# Reshaping an antibody against 5-carboxymethyl-2-hydroxymuconate isomerase

The surface this antibody Fv covered on 5-carboxymethyl-2-hydroxymuconate isomerase, from Hyphomicrobiales, spanned two helices and the loop that follows the first of them. It mixed acidic and basic side chains with hydrophobic ones.

Target sequence: MEPEIDLRAIVDAVHRSAVDSDLFKIGGIRVRTLKHEIYKVADGNPENAFLHVRVAILEGRSVPDREKLGNMTIEAVDKLLAKARAKRGIALSVEVGEIDHNMSLKRNTLHSQGSAA

Starting antibody: VH: QVQLLQSGAELVRPGSSVKISCKASGYTDTNFSIHWVKQRPGQGLEWIGQIEVKFGYTHYNGNFRDKATLTADKSSSTAYMHLSSLTSEDSAVYFCARFDRLKPSENYWGQGTLVTVSA VL: DIQMTQSPASLSVSVGETVTITCRASENIDGELIWYQQKQGKSPQLLVYAASNLADGVPSRFSGSGSGTQYSLKINSLQSEDFGSYYCQHYDMGVVTFGAGTKLEIK

Here is the predicted structure of the unmutated complex.
């Protein structure tokens, strides 16, 4: 049974977009999913679905930088929705928000190098 | 396999400008940035800046902000660097490169373009 | 911006010797360091990535090490093809920085 939306591919695409944006140290990137069991989308047609990506980035980036991040993210995810879009209406959205620098506390042993083969 | 092919050598006069190109091949549907690097004869590598080819976002080394302008043509996967108001200090080999922070083993360099500024 | 201080600027050594080239970052770079070899008239070639991983086809006489702000490239038992220039590179937050380079010459 093949899923309409490959969540692992979505995670990989969002992660790659965050890396390629040049706005994150690699060790600071975390991507995770949440599937909602109860929802109502648009006119309420039960075939309607949605996919929302919320990207949180440390404050201090310019508006153009945050726009870059959002544009790269939505483009990468949109490419993965062809199969699902053939069967149903999908609302895709990306929101870029800021984290208050003073309220972001980290103890990180994840190195920022890309994956080695 | 990604390859970066640069335009040929340029011989130009002081005060003029030059535009050199870097065509990426083997690239498919992912975003990528092209970086430009200057190397004068017998000198080290100096980063000029980068351009993300799909959306045109740029980031410059401040030392080159008034010298270099980066553009790209997404349909041909080609990045361009325009150098203005040329002087003898601009005589160098200019490389384009792709640096993949996630997979650095896949970093690629173009063959270099020699620019000679001579009266 | 992070600065990379590479030393020495040049070395004159004989085939068979062991050399160490160092690169110091102005702040912790968490192993995000690449070493290149460049032969005269050629593009830089990847030697080491992520501070210690050898690129495909690089002889095992090359090794990279380091953490934090201090990084080294070691070449055991130099061969004649190892002469050339060596550069460290760091890339983070949209900015690429190279060390000034080390010219390795035959004595």
């Amino acid at each position: 049974m093949e899923p309409e939306i490959d969540l692992r591919a979505i995670v990989d695409a969002v992660h790659r977009s965050a890396v390629d944006s040049d706005l994150f140290k690699i060790g600071g990137i975390r991507v995770r999913t949440l599937k909602h069991e109860i929802y109502k989308v648009a006119d309420g047609n039960p075939e309607n679905a949605f996919l929302h990506v919320r990207v949180a980035i440390l404050e201090g980036r310019s508006v153009p930088d945050r726009e870059k991040l959002g544009n790269m993210t939505i483009e990468a995810v949109d490419k993965l929705l062809a199969k699902a879009r053939a069967k149903r209406g999908i609302a895709l959205s990306v929101e870029v928000g800021e984290i208050d620098h003073n309220m972001s506390l980290k103890r990180n042993t994840l190195h920022s190098q890309g994956s080695a083969a | 396999q990604v390859q970066l092919l640069q335009s040929g050598a340029e011989l130009v006069r002081p005060g003029s400008s030059v535009k050199i190109s870097c065509k990426a091949s083997g690239y498919t549907d992912t975003n990528f940035s092209i970086h430009w690097v200057k190397q004068r004869p017998g000198q080290g590598l100096e980063w000029i800046g980068q351009i993300e080819v799909k959306f045109g976002y740029t980031h410059y080394n401040g030392n080159f902000r008034d010298k270099a302008t980066l553009t790209a043509d997404k349909s041909s996967s080609t990045a361009y660097m325009h150098l203005s108001s040329l002087t003898s200090e601009d005589s160098a080999v200019y490389f384009c490169a792709r640096f993949d922070r996630l997979k650095p083993s896949e970093n690629y360099w173009g063959q270099g373009t020699l620019v000679t500024v001579s009266a | 911006d992070i600065q990379m201080t590479q030393s020495p600027a040049s070395l004159s050594v004989s085939v068979g010797e062991t050399v160490t080239i160092t690169c110091r970052a102005s702040e912790n770079i968490d192993g995000e360091l690449i070493w290149y070899q460049q032969k005269q008239g050629k593009s830089p070639q990847l030697l080491v990535y992520a501070a210690s991983n050898l690129a495909d086809g690089v002889p095992s006489r090359f090794s990279g090490s380091g953490s934090g702000t201090q990084y080294s490239l070691k070449i055991n038992s130099l061969q004649s093809e190892d002469f050339g220039s060596y550069y460290c590179q760091h890339y983070d937050m949209g900015v690429v920085t190279f060390g000034a380079g080390t010219k390795l010459e035959i004595k």

All structures and outcomes here were computed, and none was confirmed by experiment. Numbering runs sequentially along each chain and follows no antibody convention. Antibody residues carry VH or VL, and residues without a chain label belong to the target.

In the starting model, VH Asp100 formed a salt bridge with Arg16 on the first helix, while VH Leu102 rested against His15 and Arg16. In the loop, Asp22 was hydrogen-bonded to VH Gln50 and VL Tyr91 and paired with VH Arg101, and Lys25 paired with VL Asp92. VH Lys54, VH Phe55 and VH Tyr57 lay along the other helix, between Lys68 and Lys79.

## 1. VH Asp100Glu and VL Asp30Asn

VH Asp100Glu and VL Asp30Asn, applied to the starting antibody, yielded a looser predicted binder. The longer acid in CDR-H3 kept the salt bridge to Arg16, and VL Asn30 in CDR-L1 settled against His111, which the aspartate had only grazed. These contacts did not explain the decline. The starting antibody remained the best design so far.

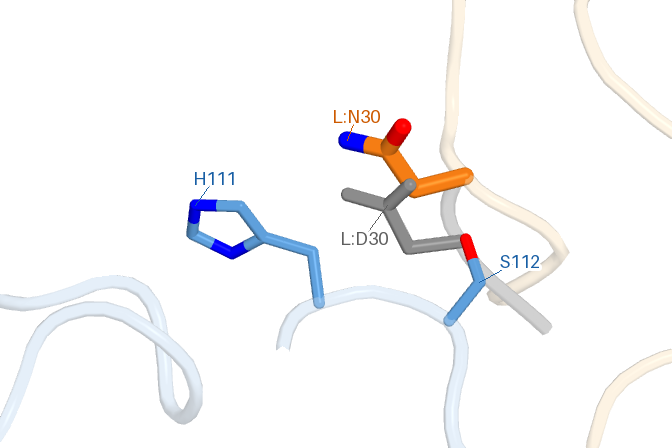
VL Asp30Asn near His111 and Ser112, with the old side chain gray, the new one orange and target residues blue. In every panel, a dashed line is a polar contact in that particular model; the description keeps to bonds found in a majority of the models.

## 2. VL Asp30Leu and VL Asp92Gly

With VL Asp30Leu and VL Asp92Gly installed, the antibody was predicted to be a far inferior binder, and both were dropped. It could not be placed reliably on the target, so its contacts were unknown. Glycine cannot replace the salt bridge from VL Asp92 in CDR-L3 to Lys25, a plausible cost, although the leucine may also have contributed.

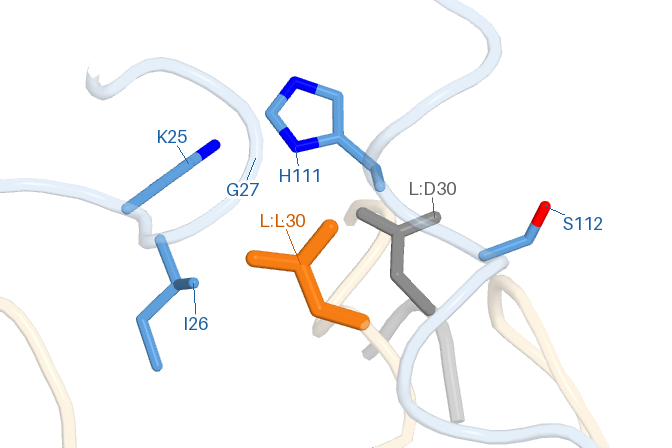
VL Asp30Leu with target Lys25, Ile26, His111 and Ser112.

## 3. VH Phe55Tyr and VH Leu102Val

The thing to know about VH Phe55Tyr and VH Leu102Val is that they weakened the modelled interaction. In CDR-H2, VH Phe55 had lain against Asn71, Met72 and Glu75, whereas tyrosine hydrogen-bonded to Glu75 and packed only against Met72. In CDR-H3, the shorter valine met Val19 and Ile26 instead of His15 and Arg16. Either helix may have been covered less snugly, and neither change was kept.

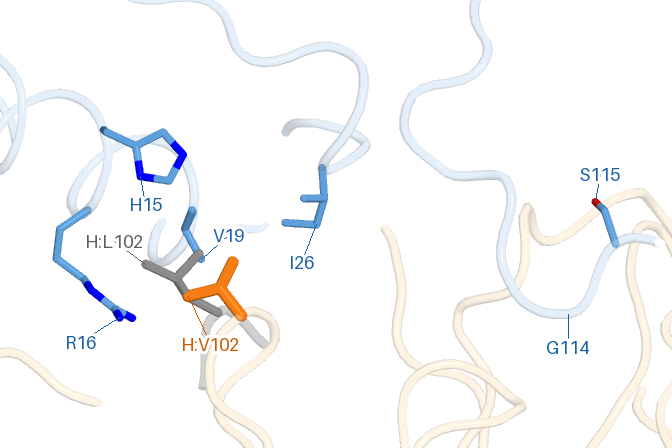
VH Leu102Val with target His15, Arg16, Val19 and Ile26.

## 4. VH Lys103Tyr and VH Ser105Trp

Under VH Lys103Tyr and VH Ser105Trp, both in CDR-H3, predicted affinity went up. Tyrosine removed a positive charge that had sat near Arg16. The serine had made no lasting contact, but the broad tryptophan ring reached Gly114, Ser115 and Ala116 in the target's C-terminal tail, and the VH Leu102 backbone gained a hydrogen bond to that of Gly114. Less repulsion and more buried surface may both have helped. This became the best design so far.

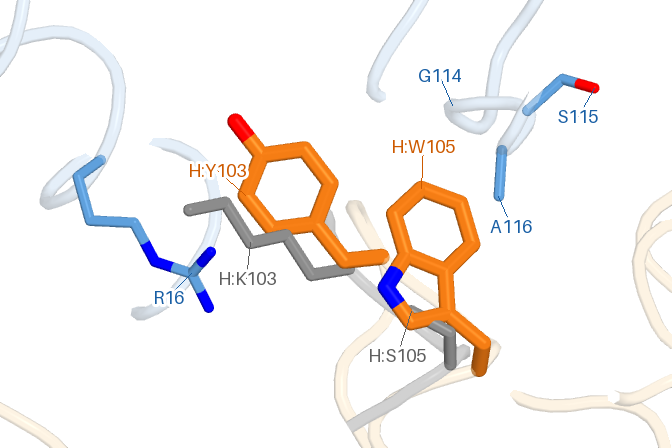
VH Ser105Trp and VH Lys103Tyr with target Arg16, Gly114, Ser115 and Ala116.

## 5. VH Thr30Val and VL Tyr91Lys

At a glance, VH Thr30Val with VL Tyr91Lys seemed to hurt predicted binding. In CDR-L3, lysine formed a salt bridge with Asp22 but gave up the tyrosine's packing and hydrogen bond there, suggesting that an opposite charge could not replace the ring. The valine merely brushed Arg16 and Asp20. Design 4 stayed ahead.

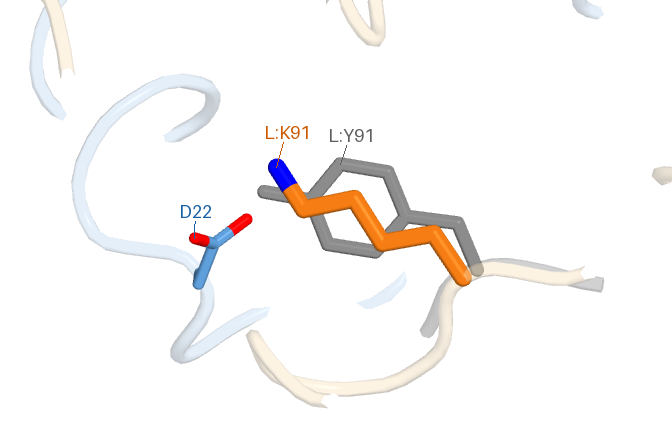
VL Tyr91Lys beside target Asp22.

## 6. VH Phe55Gly and VL Asp92Asn

VH Phe55Gly and VL Asp92Asn, applied to design 4, yielded a much looser predicted binder and were discarded. Glycine lost the ring's contacts with Asn71, Met72 and Glu75. Asparagine, similar to aspartate in size but uncharged, only skimmed Lys25. Losing helix packing and a salt bridge together probably accounted for the large drop.

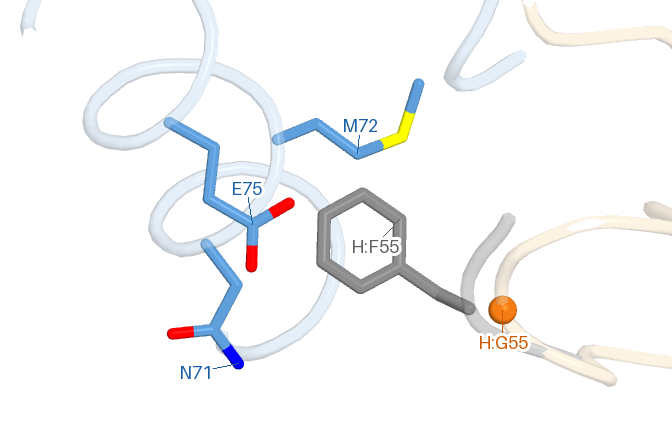
VH Phe55Gly with target Asn71, Met72 and Glu75.

## 7. VH Lys54Tyr and VH Tyr57Asp

With VH Lys54Tyr and VH Tyr57Asp in CDR-H2, the antibody was computed to be a far poorer binder, and design 4 stood. No dependable arrangement of the complex emerged. Removing the lysine could have eased repulsion from Lys79, but VH Tyr57 had leaned on Lys68 and hydrogen-bonded to Asn71, roles that a short aspartate probably could not fill.

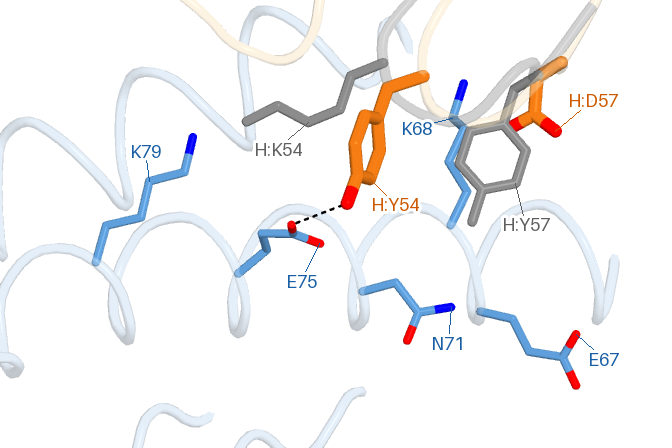
VH Tyr57Asp and VH Lys54Tyr with target Lys68, Asn71, Glu75 and Lys79.

## 8. VH Tyr57Ala and VL Tyr49Ile

The main point about VH Tyr57Ala and VL Tyr49Ile is that they greatly weakened the predicted interaction, leaving its geometry uncertain. Alanine lacks the ring and hydroxyl that had engaged Lys68 and Asn71. An isoleucine side chain cannot make the hydrogen bond that framework residue VL Tyr49 had formed with the Ala116 backbone. Either loss could have mattered, and both tyrosines were retained.

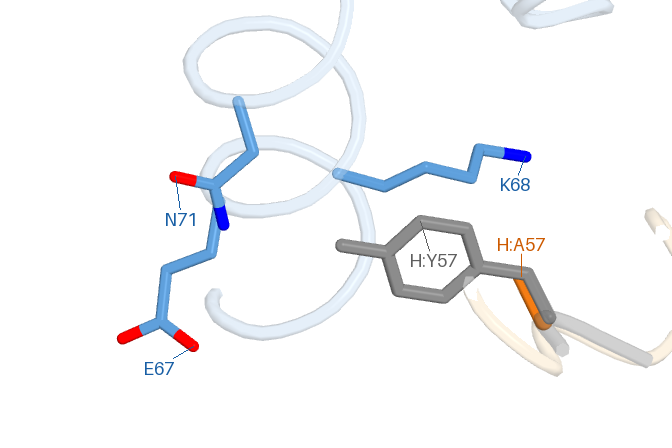
VH Tyr57Ala with target Glu67, Lys68 and Asn71.

## 9. VH Phe55Ile and VL Asn53His

Under VH Phe55Ile and VL Asn53His, computed affinity fell steeply. Isoleucine still touched Met72 but no longer Asn71 or Glu75, and VL Tyr49 lost its bond to Ala116. The histidine in CDR-L2, like the asparagine before it, hardly reached the tail. This suggested that VH position 55 needed phenylalanine's flat shape as well as its hydrophobicity. Design 4 remained the best design so far.

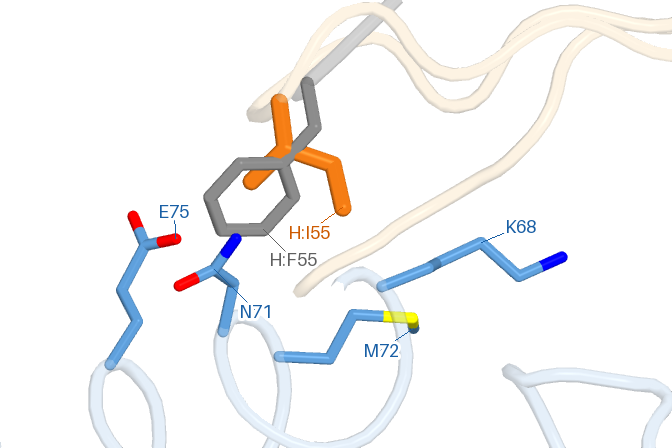
VH Phe55Ile with target Lys68, Asn71, Met72 and Glu75.

## 10. VH Asn31Pro and VH Leu102Ala

In brief, VH Asn31Pro with VH Leu102Ala appeared to hurt modelled binding, and neither was carried forward. Proline in CDR-H1 made only faint contact with Asp20 and Met72, where asparagine had packed. Alanine kept Val19 but lost His15, Ile26 and the backbone hydrogen bond to Gly114. As with valine earlier, a smaller side chain may have left this patch underfilled.

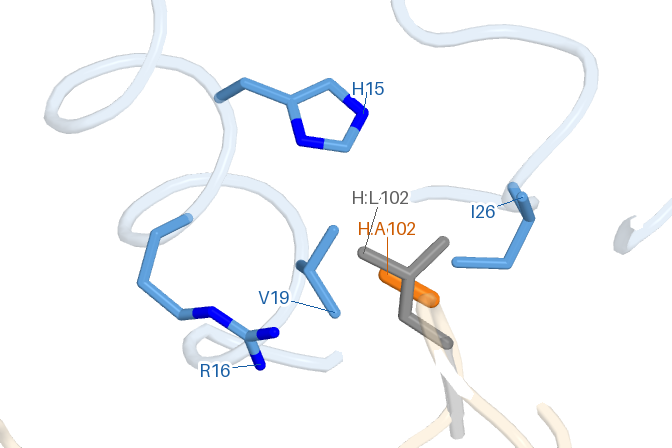
VH Leu102Ala with target His15, Arg16, Val19 and Ile26.

## 11. VH Glu52Arg and VL Tyr49Trp

VH Glu52Arg and VL Tyr49Trp, applied to design 4, yielded a tighter predicted binder. The CDR-H2 glutamate had had no stable partner on the target. Arginine, long and positively charged, formed a salt bridge with Asp20, hydrogen-bonded to its backbone and lay against both Asp20 and Met72, contacts that VH Asn31 gave up. Tryptophan traded the tyrosine's hydrogen bond for packing against Ser115 and Ala116. Charge matching and tail coverage could each have contributed, and this became the best design so far.

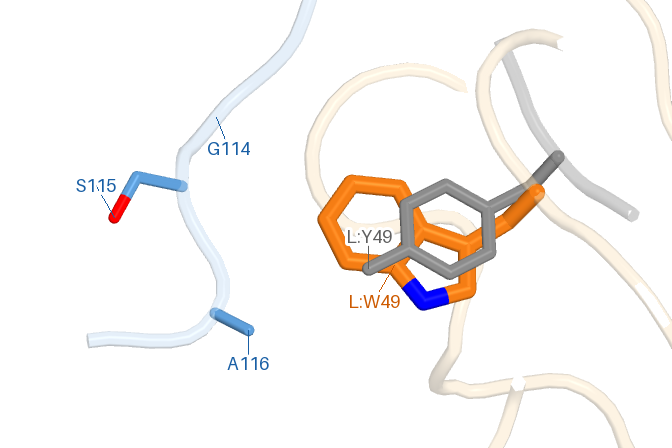
VL Tyr49Trp with target Gly114, Ser115 and Ala116.

## 12. VH Leu102Asn and VL Met93Tyr

With VH Leu102Asn and VL Met93Tyr installed, the antibody was expected to bind far less well than design 11, and both were set aside. The model gave no trustworthy placement. Polar asparagine may have substituted poorly for leucine against His15, or a rigid ring in CDR-L3 may have fitted worse than flexible methionine beside Leu23.

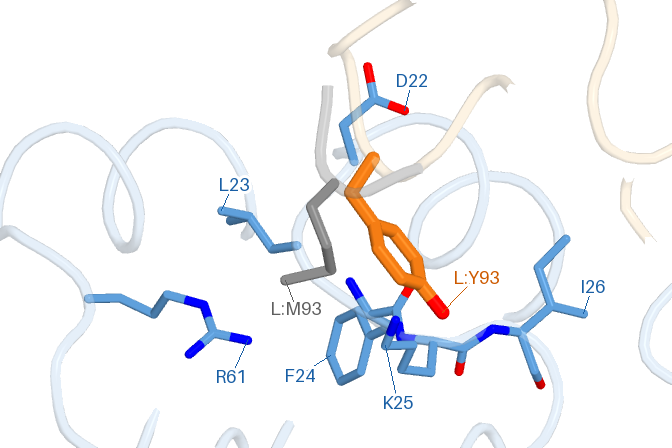
VL Met93Tyr, laid onto the earlier design's pose, with target Leu23, Phe24, Lys25 and Arg61.

## 13. VH Tyr57Lys and VH Arg101Gly

What mattered about VH Tyr57Lys and VH Arg101Gly was that they severely weakened the computed interaction, with no reliable structure to inspect. Lysine replaced the ring beside Lys68 with a like charge. Glycine removed the side chain that had bonded to the Phe24 backbone and rested on Ile26, and may also have loosened CDR-H3. Their effects could not be separated, and design 11 stood.

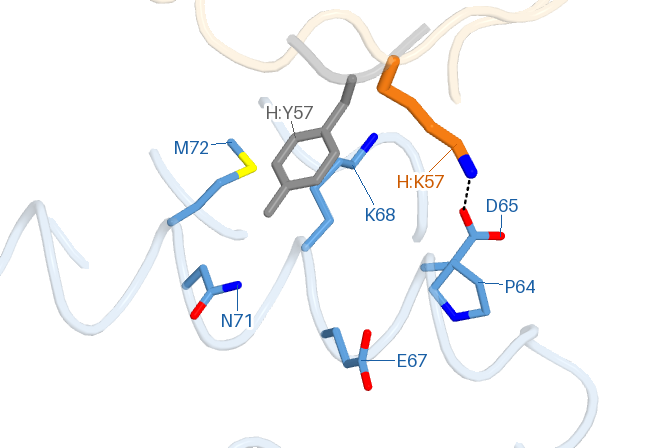
VH Tyr57Lys with target Glu67, Lys68, Asn71 and Met72.

## 14. VH Tyr57Phe and VL Met93Tyr

Under VH Tyr57Phe and VL Met93Tyr, predicted affinity went down sharply, and neither was adopted. Phenylalanine lay against Lys68 and Met72 but lacked the hydroxyl to bond with Asn71. VL Tyr93 spread across Leu23, Phe24 and Lys25, while CDR-H3 gained contacts around the first helix and lost others with Gln113 and Gly114. The missing hydroxyl could not be blamed alone, especially as VL Met93Tyr had also featured in design 12.

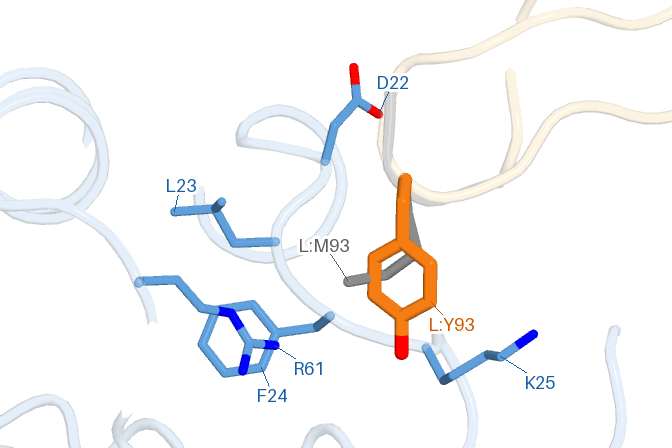
VL Met93Tyr with target Asp22, Leu23, Phe24 and Lys25.

## 15. VH Asp100Glu and VL Asp92Tyr

On a quick look, VH Asp100Glu with VL Asp92Tyr seemed to hurt predicted binding badly. Glutamate kept the salt bridge to Arg16 but approached the like-charged Asp20. Tyrosine touched Lys25 without pairing with its charge, and a new bridge from VL Asp30 to Lys25 apparently did not compensate. CDR-H3 also lost contacts with the tail. Design 11 remained the best design so far.

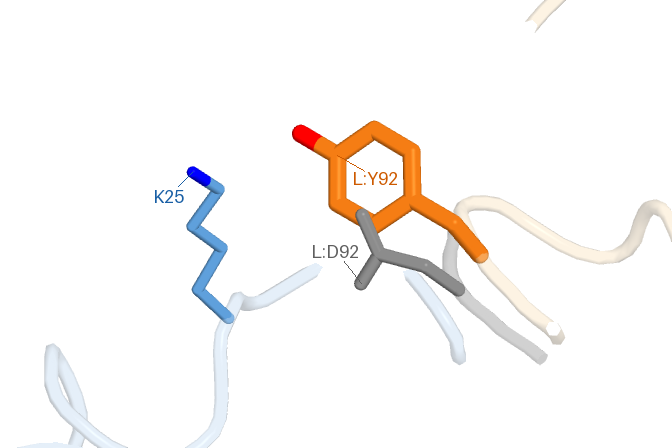
VL Asp92Tyr beside target Lys25.

## 16. VL Leu33Phe and VL Tyr91Phe

VL Leu33Phe and VL Tyr91Phe, applied to design 11, yielded a tighter predicted binder, and both were kept. VL Phe91 preserved the ring's packing against Asp22 without the hydrogen bond. VH Arg101 regained its salt bridge to Asp22 and engaged Val19, although CDR-H3 contacts with Gln113 and Gly114 were lost. Removing the hydroxyl may have freed Asp22 for the arginine. VL position 33 in CDR-L1 made no consistent target contact before or after, so any effect there was presumably indirect.

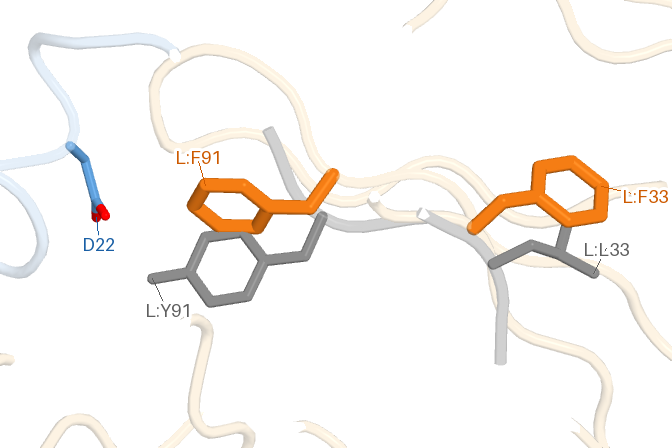
VL Tyr91Phe and VL Leu33Phe with target Asp22.

## What this target wants from a binder

Design 16 was the best overall, carrying VH Glu52Arg, VH Lys103Tyr, VH Ser105Trp, VL Leu33Phe, VL Tyr49Trp and VL Tyr91Phe. It was predicted to bind far better than the starting antibody, with moderate confidence in the modelled interface.

Final antibody: VH: QVQLLQSGAELVRPGSSVKISCKASGYTDTNFSIHWVKQRPGQGLEWIGQIRVKFGYTHYNGNFRDKATLTADKSSSTAYMHLSSLTSEDSAVYFCARFDRLYPWENYWGQGTLVTVSA VL: DIQMTQSPASLSVSVGETVTITCRASENIDGEFIWYQQKQGKSPQLLVWAASNLADGVPSRFSGSGSGTQYSLKINSLQSEDFGSYYCQHFDMGVVTFGAGTKLEIK

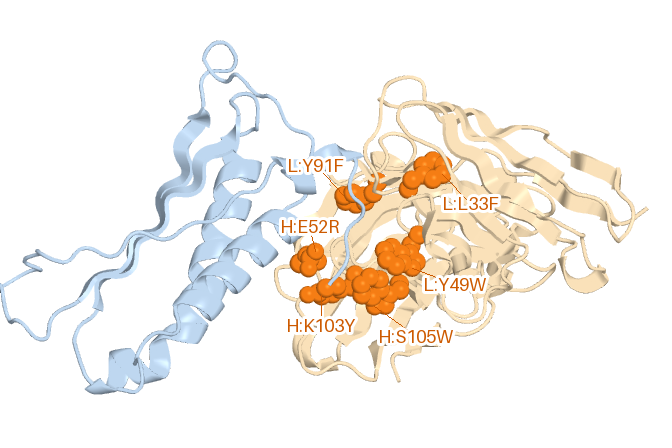
The final complex, with the target pale blue, the antibody pale orange and side chains that differ from the start as orange spheres.

Because changes came in pairs, preferences at single positions remain inferences. Around the first helix and loop, the predictions favored matched charges: VH Asp100 for Arg16, VH Arg52 for Asp20, VH Arg101 for Asp22 and VL Asp92 for Lys25. They also favored nonpolar packing there from VH Leu102, VL Phe91 and VL Met93. On the other helix they preferred the rings of VH Phe55 and VH Tyr57, and against the tail, tryptophans at VH 105 and VL 49.

The predictions argued against shrinking VH Leu102, lengthening VH Asp100, neutralizing VL Asp92 or keeping a positive charge at VH 103 near Arg16. Designs that replaced VH Phe55 or VH Tyr57 always fared worse, even when the new side chain differed by only a hydroxyl.